# Reading a nanobody interface, substitution by substitution

The starting design is a 118-residue nanobody set against an RNA-binding protein from Sulfolobaceae. All structures and outcomes here are computed predictions, not measurements.

Target: MSLRTKGIDAYGHMGWFTVHCRICNRSLRIGIDVVYKCPKCEKKYNAYFCEADKRTLKGKCPYCGSDLVPVI

Starting nanobody, numbered sequentially: QVQLVESGGGLVQAGGSLRLSCAASGSVSSIVLIGWYRQAPGKERELVAAIRAIDGTEYYADSVKGRFTISRDNAKNTVYLQMNSLKPEDTAVYYCAALSYDSPYNYWGQGTQVTVSS

Here is the predicted structure of the unmutated complex.
Amino acid sequence: MSLRTKGIDAYGHMGWFTVHCRICNRSLRIGIDVVYKCPKCEKKYNAYFCEADKRTLKGKCPYCGSDLVPVI
Amino acid sequence: QVQLVESGGGLVQAGGSLRLSCAASGSVSSIVLIGWYRQAPGKERELVAAIRAIDGTEYYADSVKGRFTISRDNAKNTVYLQMNSLKPEDTAVYYCAALSYDSPYNYWGQGTQVTVSS
């Protein structure tokens, strides 16, 4: 298994990237770990969330209140 | 620019209670979410409880529901965590942390140790 990039699959076509959970700062690997985002706040606040914190937040973005959606 | 200072940690017998305080200063009006996190040795950091600033919505991890209560005193810019019915598995360093509108990064306190002996 190698790197991946730009949310592309796990087999290392160009590499990959890691985001951090906005709540607990856990490293999340796009395409490997379960990751959620706020579609409205993603770019401005790096609004990515791990599954556990998404559950604790009742699936809502703490910034804007929008539903958190999975990152595919 | 938010500074967070925790207090109230300590050693307590199982079944006991502690109250943690988190004093916020600086750009406190920009806080989105403020709350408590904990990390036990060898474990991932866990969100325990938080308050959403704009509407006061309270969030609790399942492991603490019914035992812990978060509250705030806006006049003092202070958030409290009342911890009741403490168990040895609650032993951890407890951190106050905040998300802010003015930064993509969290603000963190220095942490306060809570130790629950059996």

The binder's CDR1 residues V32 and L33 rest against target P62, whose backbone accepts a hydrogen bond from R52 in CDR2. Binder Y59, also in CDR2, lies across target T56, L57 and K58. CDR3 covers target Y63 and hydrogen-bonds to target R22 and I23. In the framework, Y37 and L47 meet target I23, while E44 and D62 form salt bridges with target R26 and R55.

This design is the current lead until another outranks it. Each design is made from the current lead and compared with it, and all substitutions are in the binder.

## Design 1

Problem: What follows from T to M at position 57 and N to Q at position 106?

Solution: The design ranks far lower, with no reliable placement on the target. T57 only grazed target K58, but N106 hydrogen-bonded to target R22 and I23. Glutamine's extra carbon may misplace the amide, though methionine could also be responsible.

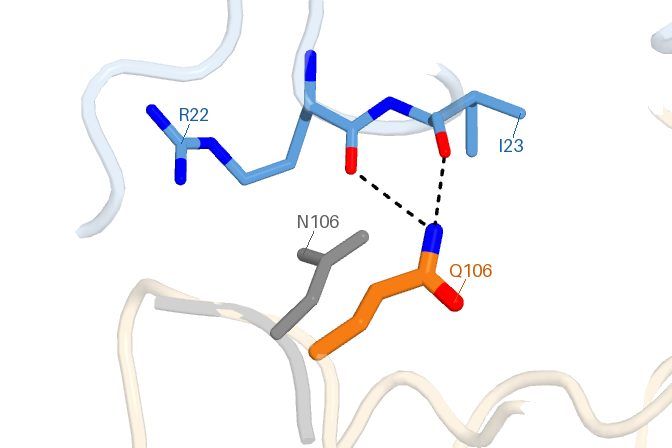
N to Q at position 106 beside target R22 and I23, with the old side chain gray, the new orange and the target blue. Here and below, any dashes link polar atoms that lie close in one sampled model; some don't hold up in repeat predictions, and the text doesn't count them.

## Design 2

Problem: How do Y to K at position 59 and Y to L at position 105 fare?

Solution: The calculation strongly disfavors them and finds no convincing pose. Y105 hardly reached target R22, whereas Y59 covered target T56 through K58. Lysine removes that broad ring and may bring positive charge near target R55 and K58.

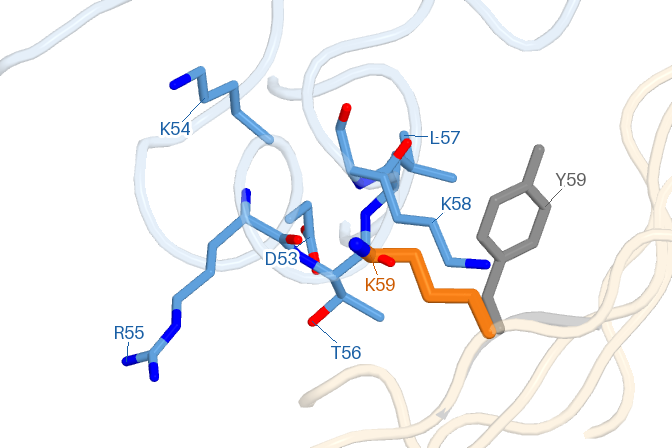
Y to K at position 59, overlaid on the earlier pose beside target D53 through K58.

## Design 3

Problem: What about Y to V at position 59 with S to D at position 103?

Solution: This pair ranks much lower, and its docking is uncertain. Valine may be too short to span target T56 through K58. S103 bonded to target R22 through its backbone, which aspartate could in principle preserve.

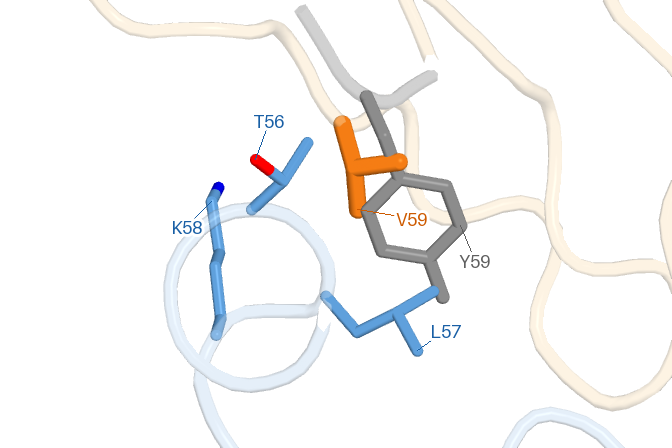
Y to V at position 59 near target T56, L57 and K58.

## Design 4

Problem: Does CDR3 accept Y to P at position 101 and N to L at position 106?

Solution: The design is heavily disfavored, and no dependable complex emerges. Proline removes the ring that lay against target Y63 and constrains the loop. Leucine cannot make asparagine's side-chain hydrogen bonds to target R22 and I23. Either loss could matter.

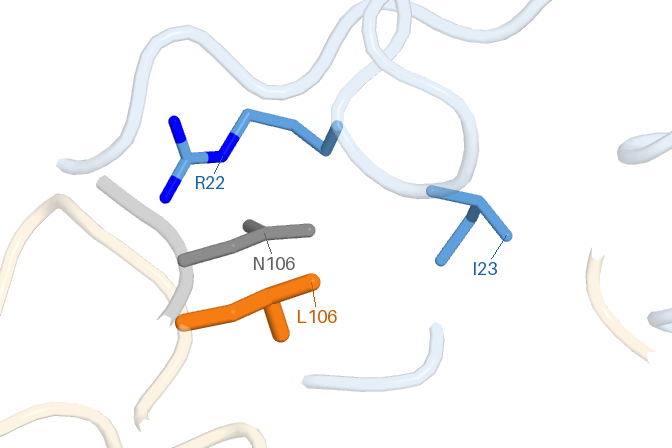
N to L at position 106 beside target R22 and I23.

## Design 5

Problem: How does CDR1 respond to V to P at position 32 and L to F at position 33?

Solution: The ranking drops sharply. P32 keeps target Y63 but loses P62, while the larger F33 reaches target I23 and L57 as well as P62. Binder Y101 gains a hydrogen bond, but Y37, R52 and S103 lose theirs, suggesting that the reshaped loop disturbs the surrounding fit.

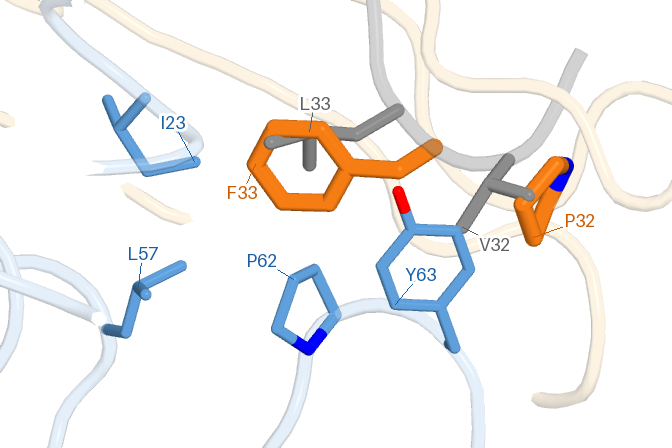
V to P at position 32 and L to F at position 33, with target I23, L57, P62 and Y63.

## Design 6

Problem: Where do S to Q at position 100 and P to V at position 104 leave the design?

Solution: It ranks about level, and the current lead stays. Position 100 remains peripheral, and V104 keeps proline's backbone hydrogen bond to target R22, which needs no particular side chain. Binder Y105 gains contact with target N25, while N106 loses a bond to R22.

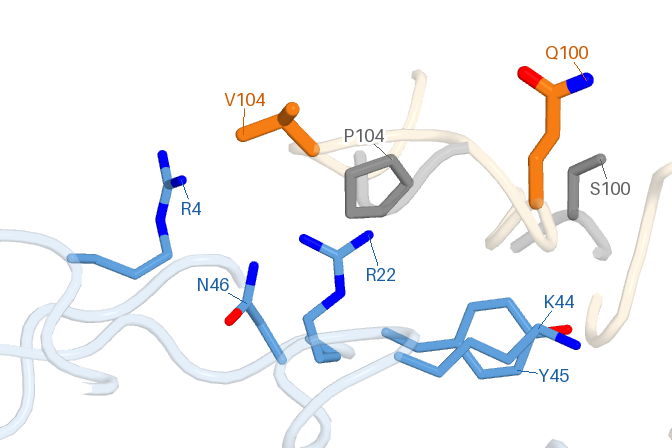
S to Q at position 100 and P to V at position 104, near target R22, Y45 and N46.

## Design 7

Problem: What happens with Y to R at position 105 and N to D at position 106?

Solution: The calculation favors this design, which becomes the current lead. Where tyrosine only brushed target R22, R105 bonds to it through the backbone. D106 trades asparagine's hydrogen bonds for a salt bridge with the same arginine. These gains plausibly outweigh the lost backbone bond from binder S103, though neither substitution can be credited alone.

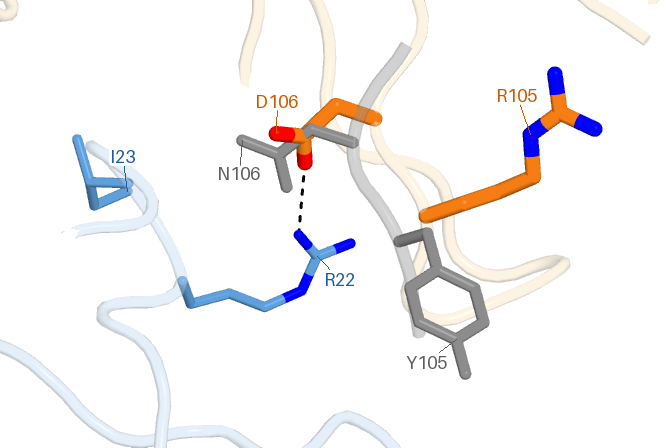
Y to R at position 105 and N to D at position 106, beside target R22 and I23.

## Design 8

Problem: What comes of L to E at position 33 and P to S at position 104?

Solution: The design ranks far lower and cannot be placed with confidence. Glutamate puts a charge where leucine met the nonpolar ring of target P62. Serine gives up proline's rigidity and its contact, in the current lead, with target Y45.

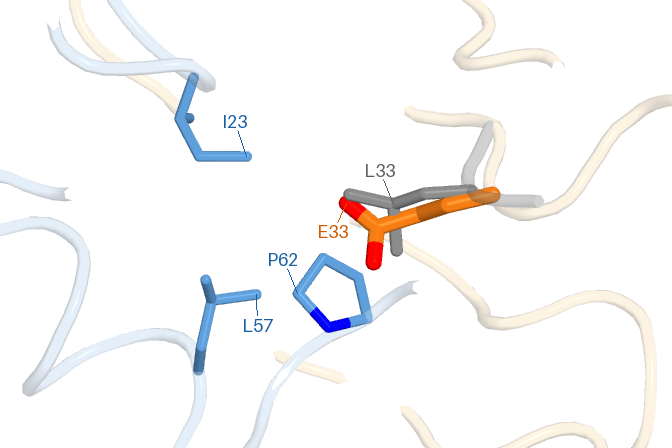
L to E at position 33, overlaid on the earlier pose with target I23, L57 and P62.

## Design 9

Problem: How do R to N at position 52 and S to E at position 103 compare?

Solution: They are strongly disfavored. The shorter N52 still bonds to the backbone of target P62, but loses arginine's snug contact there and its bond to Y63. Position 103, already marginal, has no stable partner. Binder Y101 now leans on target Y45 and Y63 but loses its backbone bond to Y45, and binder D62 loses its salt bridge to target R55.

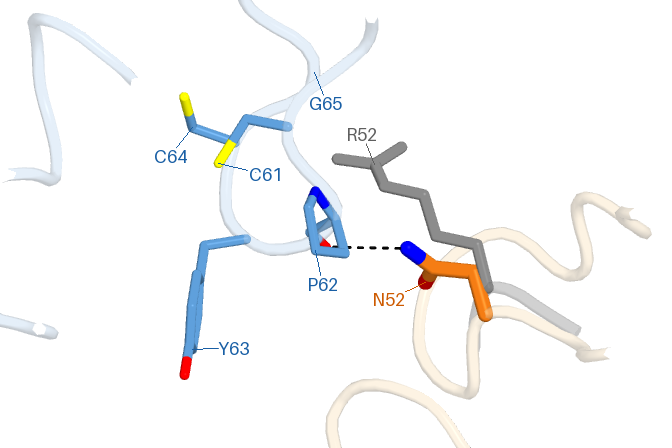
R to N at position 52 beside target C61 through G65.

## Design 10

Problem: What is the effect of L to Q at position 33 and Y to M at position 59?

Solution: The result ranks much lower, without a trustworthy pose. Glutamine offers a polar amide to target P62, and flexible methionine replaces the ring over target T56 through K58. Both nonpolar contacts may suffer.

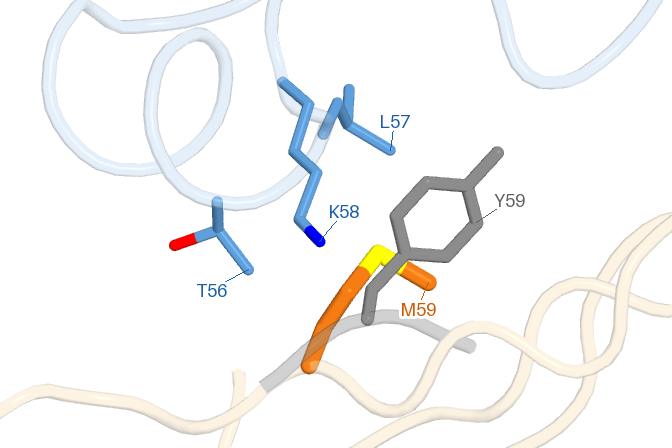
Y to M at position 59 near target T56, L57 and K58.

## Design 11

Problem: How does the design take T to E at position 57 and Y to I at position 101?

Solution: It is strongly disfavored, and its position on the target is unresolved. Glutamate might have paired with target K58, which threonine skimmed. Y101 bonded to target Y45 through its backbone, and branched isoleucine may distort that stretch, but the cause is unclear.

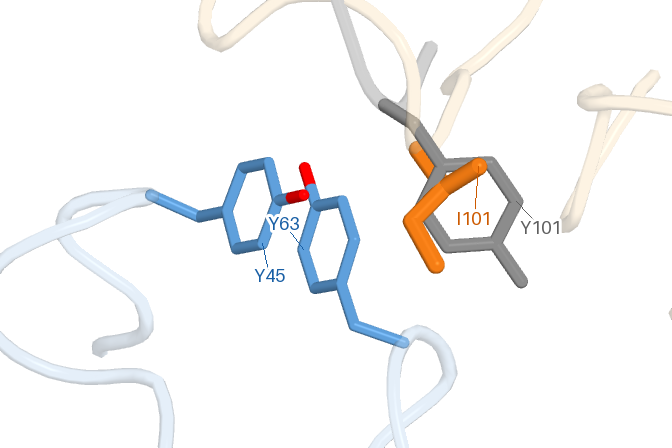
Y to I at position 101 near target Y45 and Y63.

## Design 12

Problem: What do R to N at position 105 and D to T at position 106 bring?

Solution: The design ranks higher and takes over as the current lead. N105 retains the backbone bond to target R22, and T106 replaces the salt bridge with a hydrogen bond. The contacts alone do not explain the gain, though removing a positive charge beside R22 may help.

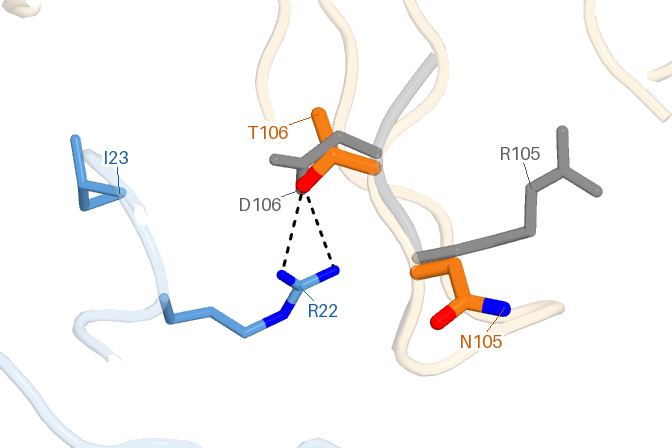
R to N at position 105 and D to T at position 106, beside target R22 and I23.

## Design 13

Problem: What follows from N to Y at position 105 and T to V at position 106?

Solution: The pair ranks far lower. Both positions lose their hydrogen bonds to target R22 and now only graze it. Valine resembles threonine in shape but lacks the hydroxyl. Binder Y101 and P104 also let go of target Y45, while R52 gains a bond to target Y63.

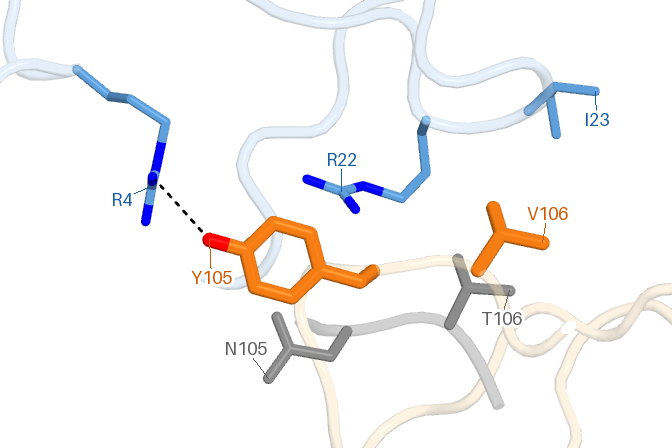
N to Y at position 105 and T to V at position 106, with target R4, R22 and I23.

## Design 14

Problem: How do Y to L at position 59 and N to D at position 105 fare?

Solution: The ranking is essentially unchanged, so the current lead remains. Leucine touches target L57 and K58 where tyrosine touched T56 and L57, and D105 keeps the backbone bond to target R22. Binder R52 shifts its hydrogen bond from target P62 to L57, and P104 leaves target Y45.

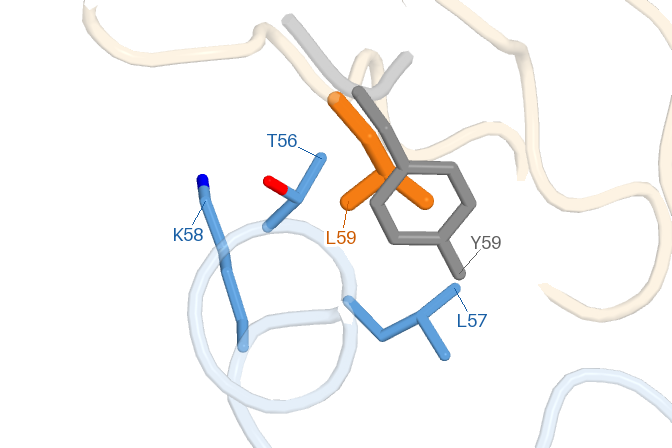
Y to L at position 59 near target T56, L57 and K58.

## Design 15

Problem: What about L to I at position 33 with Y to R at position 59?

Solution: The calculation heavily disfavors them. I33 keeps target P62 and adds I23, while R59 leaves target L57 for a salt bridge with D53. The pose shifts, parting binder R52 from target P62 and binder L47 from target I23. The new charge pair apparently cannot compensate.

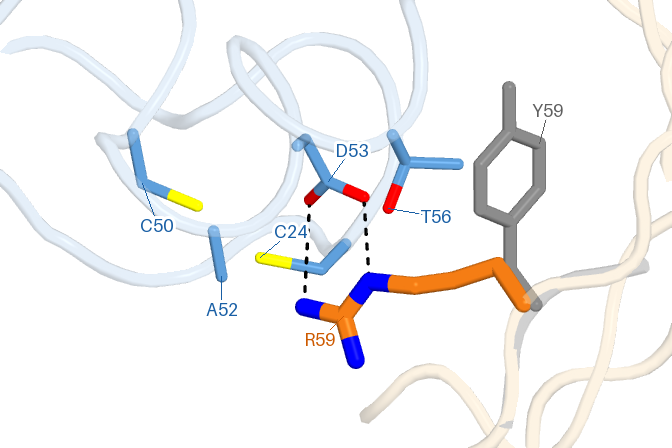
Y to R at position 59 near target D53 and T56, with the old binder overlaid on the new pose.

## Design 16

Problem: What happens with S to G at position 100 and P to S at position 104?

Solution: This design ranks lower. Position 100 stays marginal, and S104 keeps the backbone bond to target R22 but loses Y45. Binder Y37 moves from the backbone of target I23 to C24 and D53, and binder L47 loses I23. A more flexible CDR3 may let the interface slip.

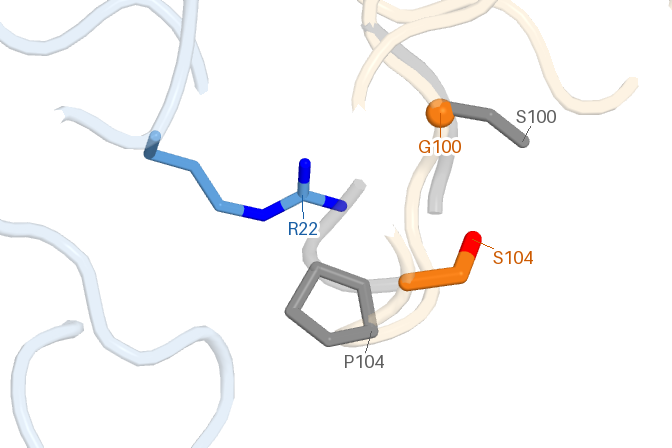
P to S at position 104 beside target R22, with the old binder overlaid on the new pose.

## Design 17

Problem: Where do L to G at position 33 and Y to H at position 101 lead?

Solution: They are strongly disfavored, yielding no credible docking. Glycine leaves no side chain to meet target P62. Histidine could still make the backbone bond to target Y45, but its smaller, more polar ring may fit differently.

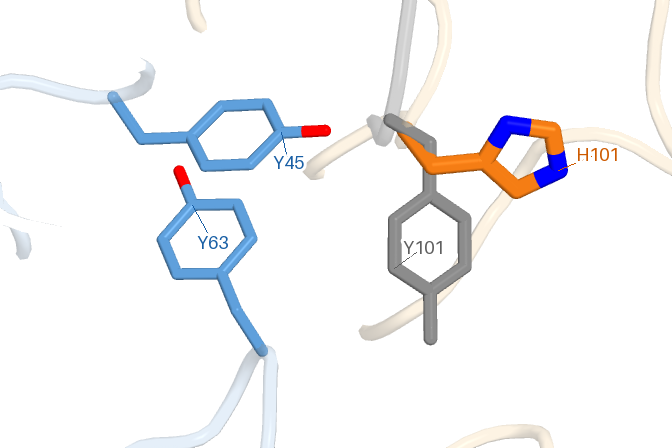
Y to H at position 101, overlaid on the earlier pose with target Y45 and Y63.

## Design 18

Problem: How does CDR2 respond to R to N at position 52 and Y to H at position 59?

Solution: The design ranks far lower, and the prediction settles on no firm pose. Asparagine shortens the reach toward target P62, while histidine offers less nonpolar surface to target T56 and L57.

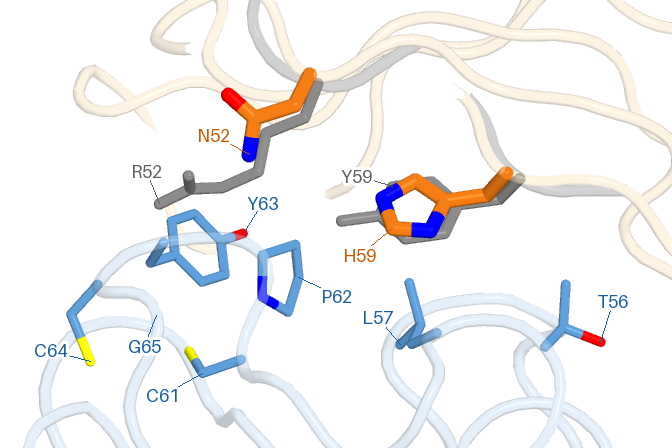
R to N at position 52 and Y to H at position 59, with target T56, L57, P62 and Y63.

## Design 19

Problem: What comes of Y to N at position 59 and N to D at position 105?

Solution: The pair ranks much lower. N59 still touches target T56 and L57, but D105 loses the backbone bond to target R22, and binder P104 leaves target Y45. Design 14 differs only in having leucine at position 59 and held level, suggesting that this site prefers a nonpolar side chain.

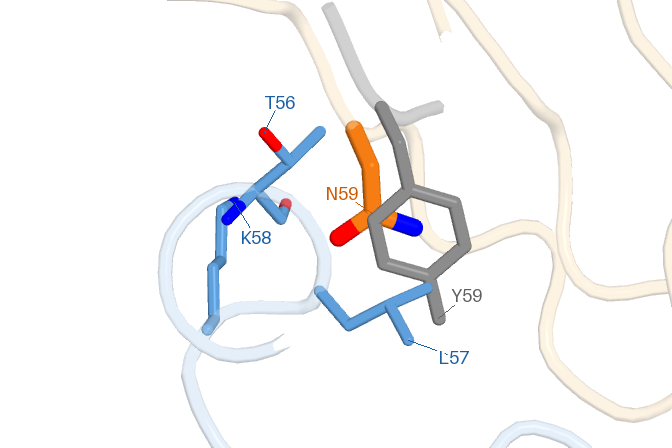
Y to N at position 59 near target T56, L57 and K58.

## What the target wants

Design 12 is the best overall, ranking above the start with a confidently predicted interface. Its net changes are Y to N at position 105 and N to T at position 106.

Final nanobody: QVQLVESGGGLVQAGGSLRLSCAASGSVSSIVLIGWYRQAPGKERELVAAIRAIDGTEYYADSVKGRFTISRDNAKNTVYLQMNSLKPEDTAVYYCAALSYDSPNTYWGQGTQVTVSS

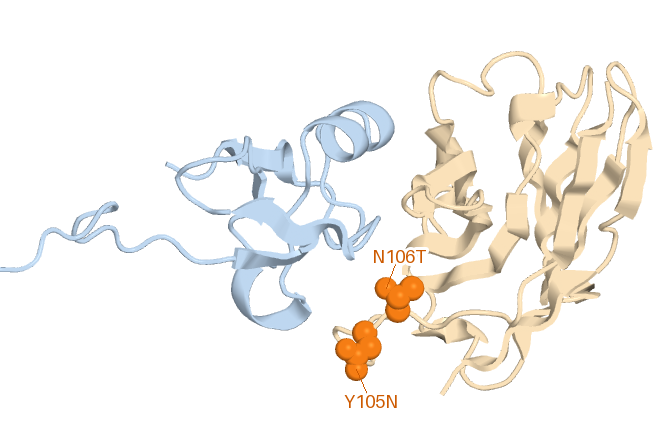
The final complex, with the target pale blue, the binder pale orange and side chains differing from the start as orange spheres.

The predictions favor a CDR3 that surrounds target R22 with hydrogen bonds, from the backbone at positions 104 and 105 and from a small polar side chain at 106, best seen with threonine. Binder Y101 and P104 hold the neighboring target Y45.

Elsewhere, they favor keeping binder V32, L33 and L99 against target P62 and Y63, the long R52 reaching the backbone of P62, and framework Y37 and L47 against target I23. Position 59 suits tyrosine or leucine over target L57, though valine and methionine appear only in poorly ranked designs.

The calculations argue against polar or charged residues at position 59, nonpolar ones at 106, a loosened CDR3, and replacing L33, R52 or Y101. Because substitutions came in pairs, most of these single-position preferences remain inferences.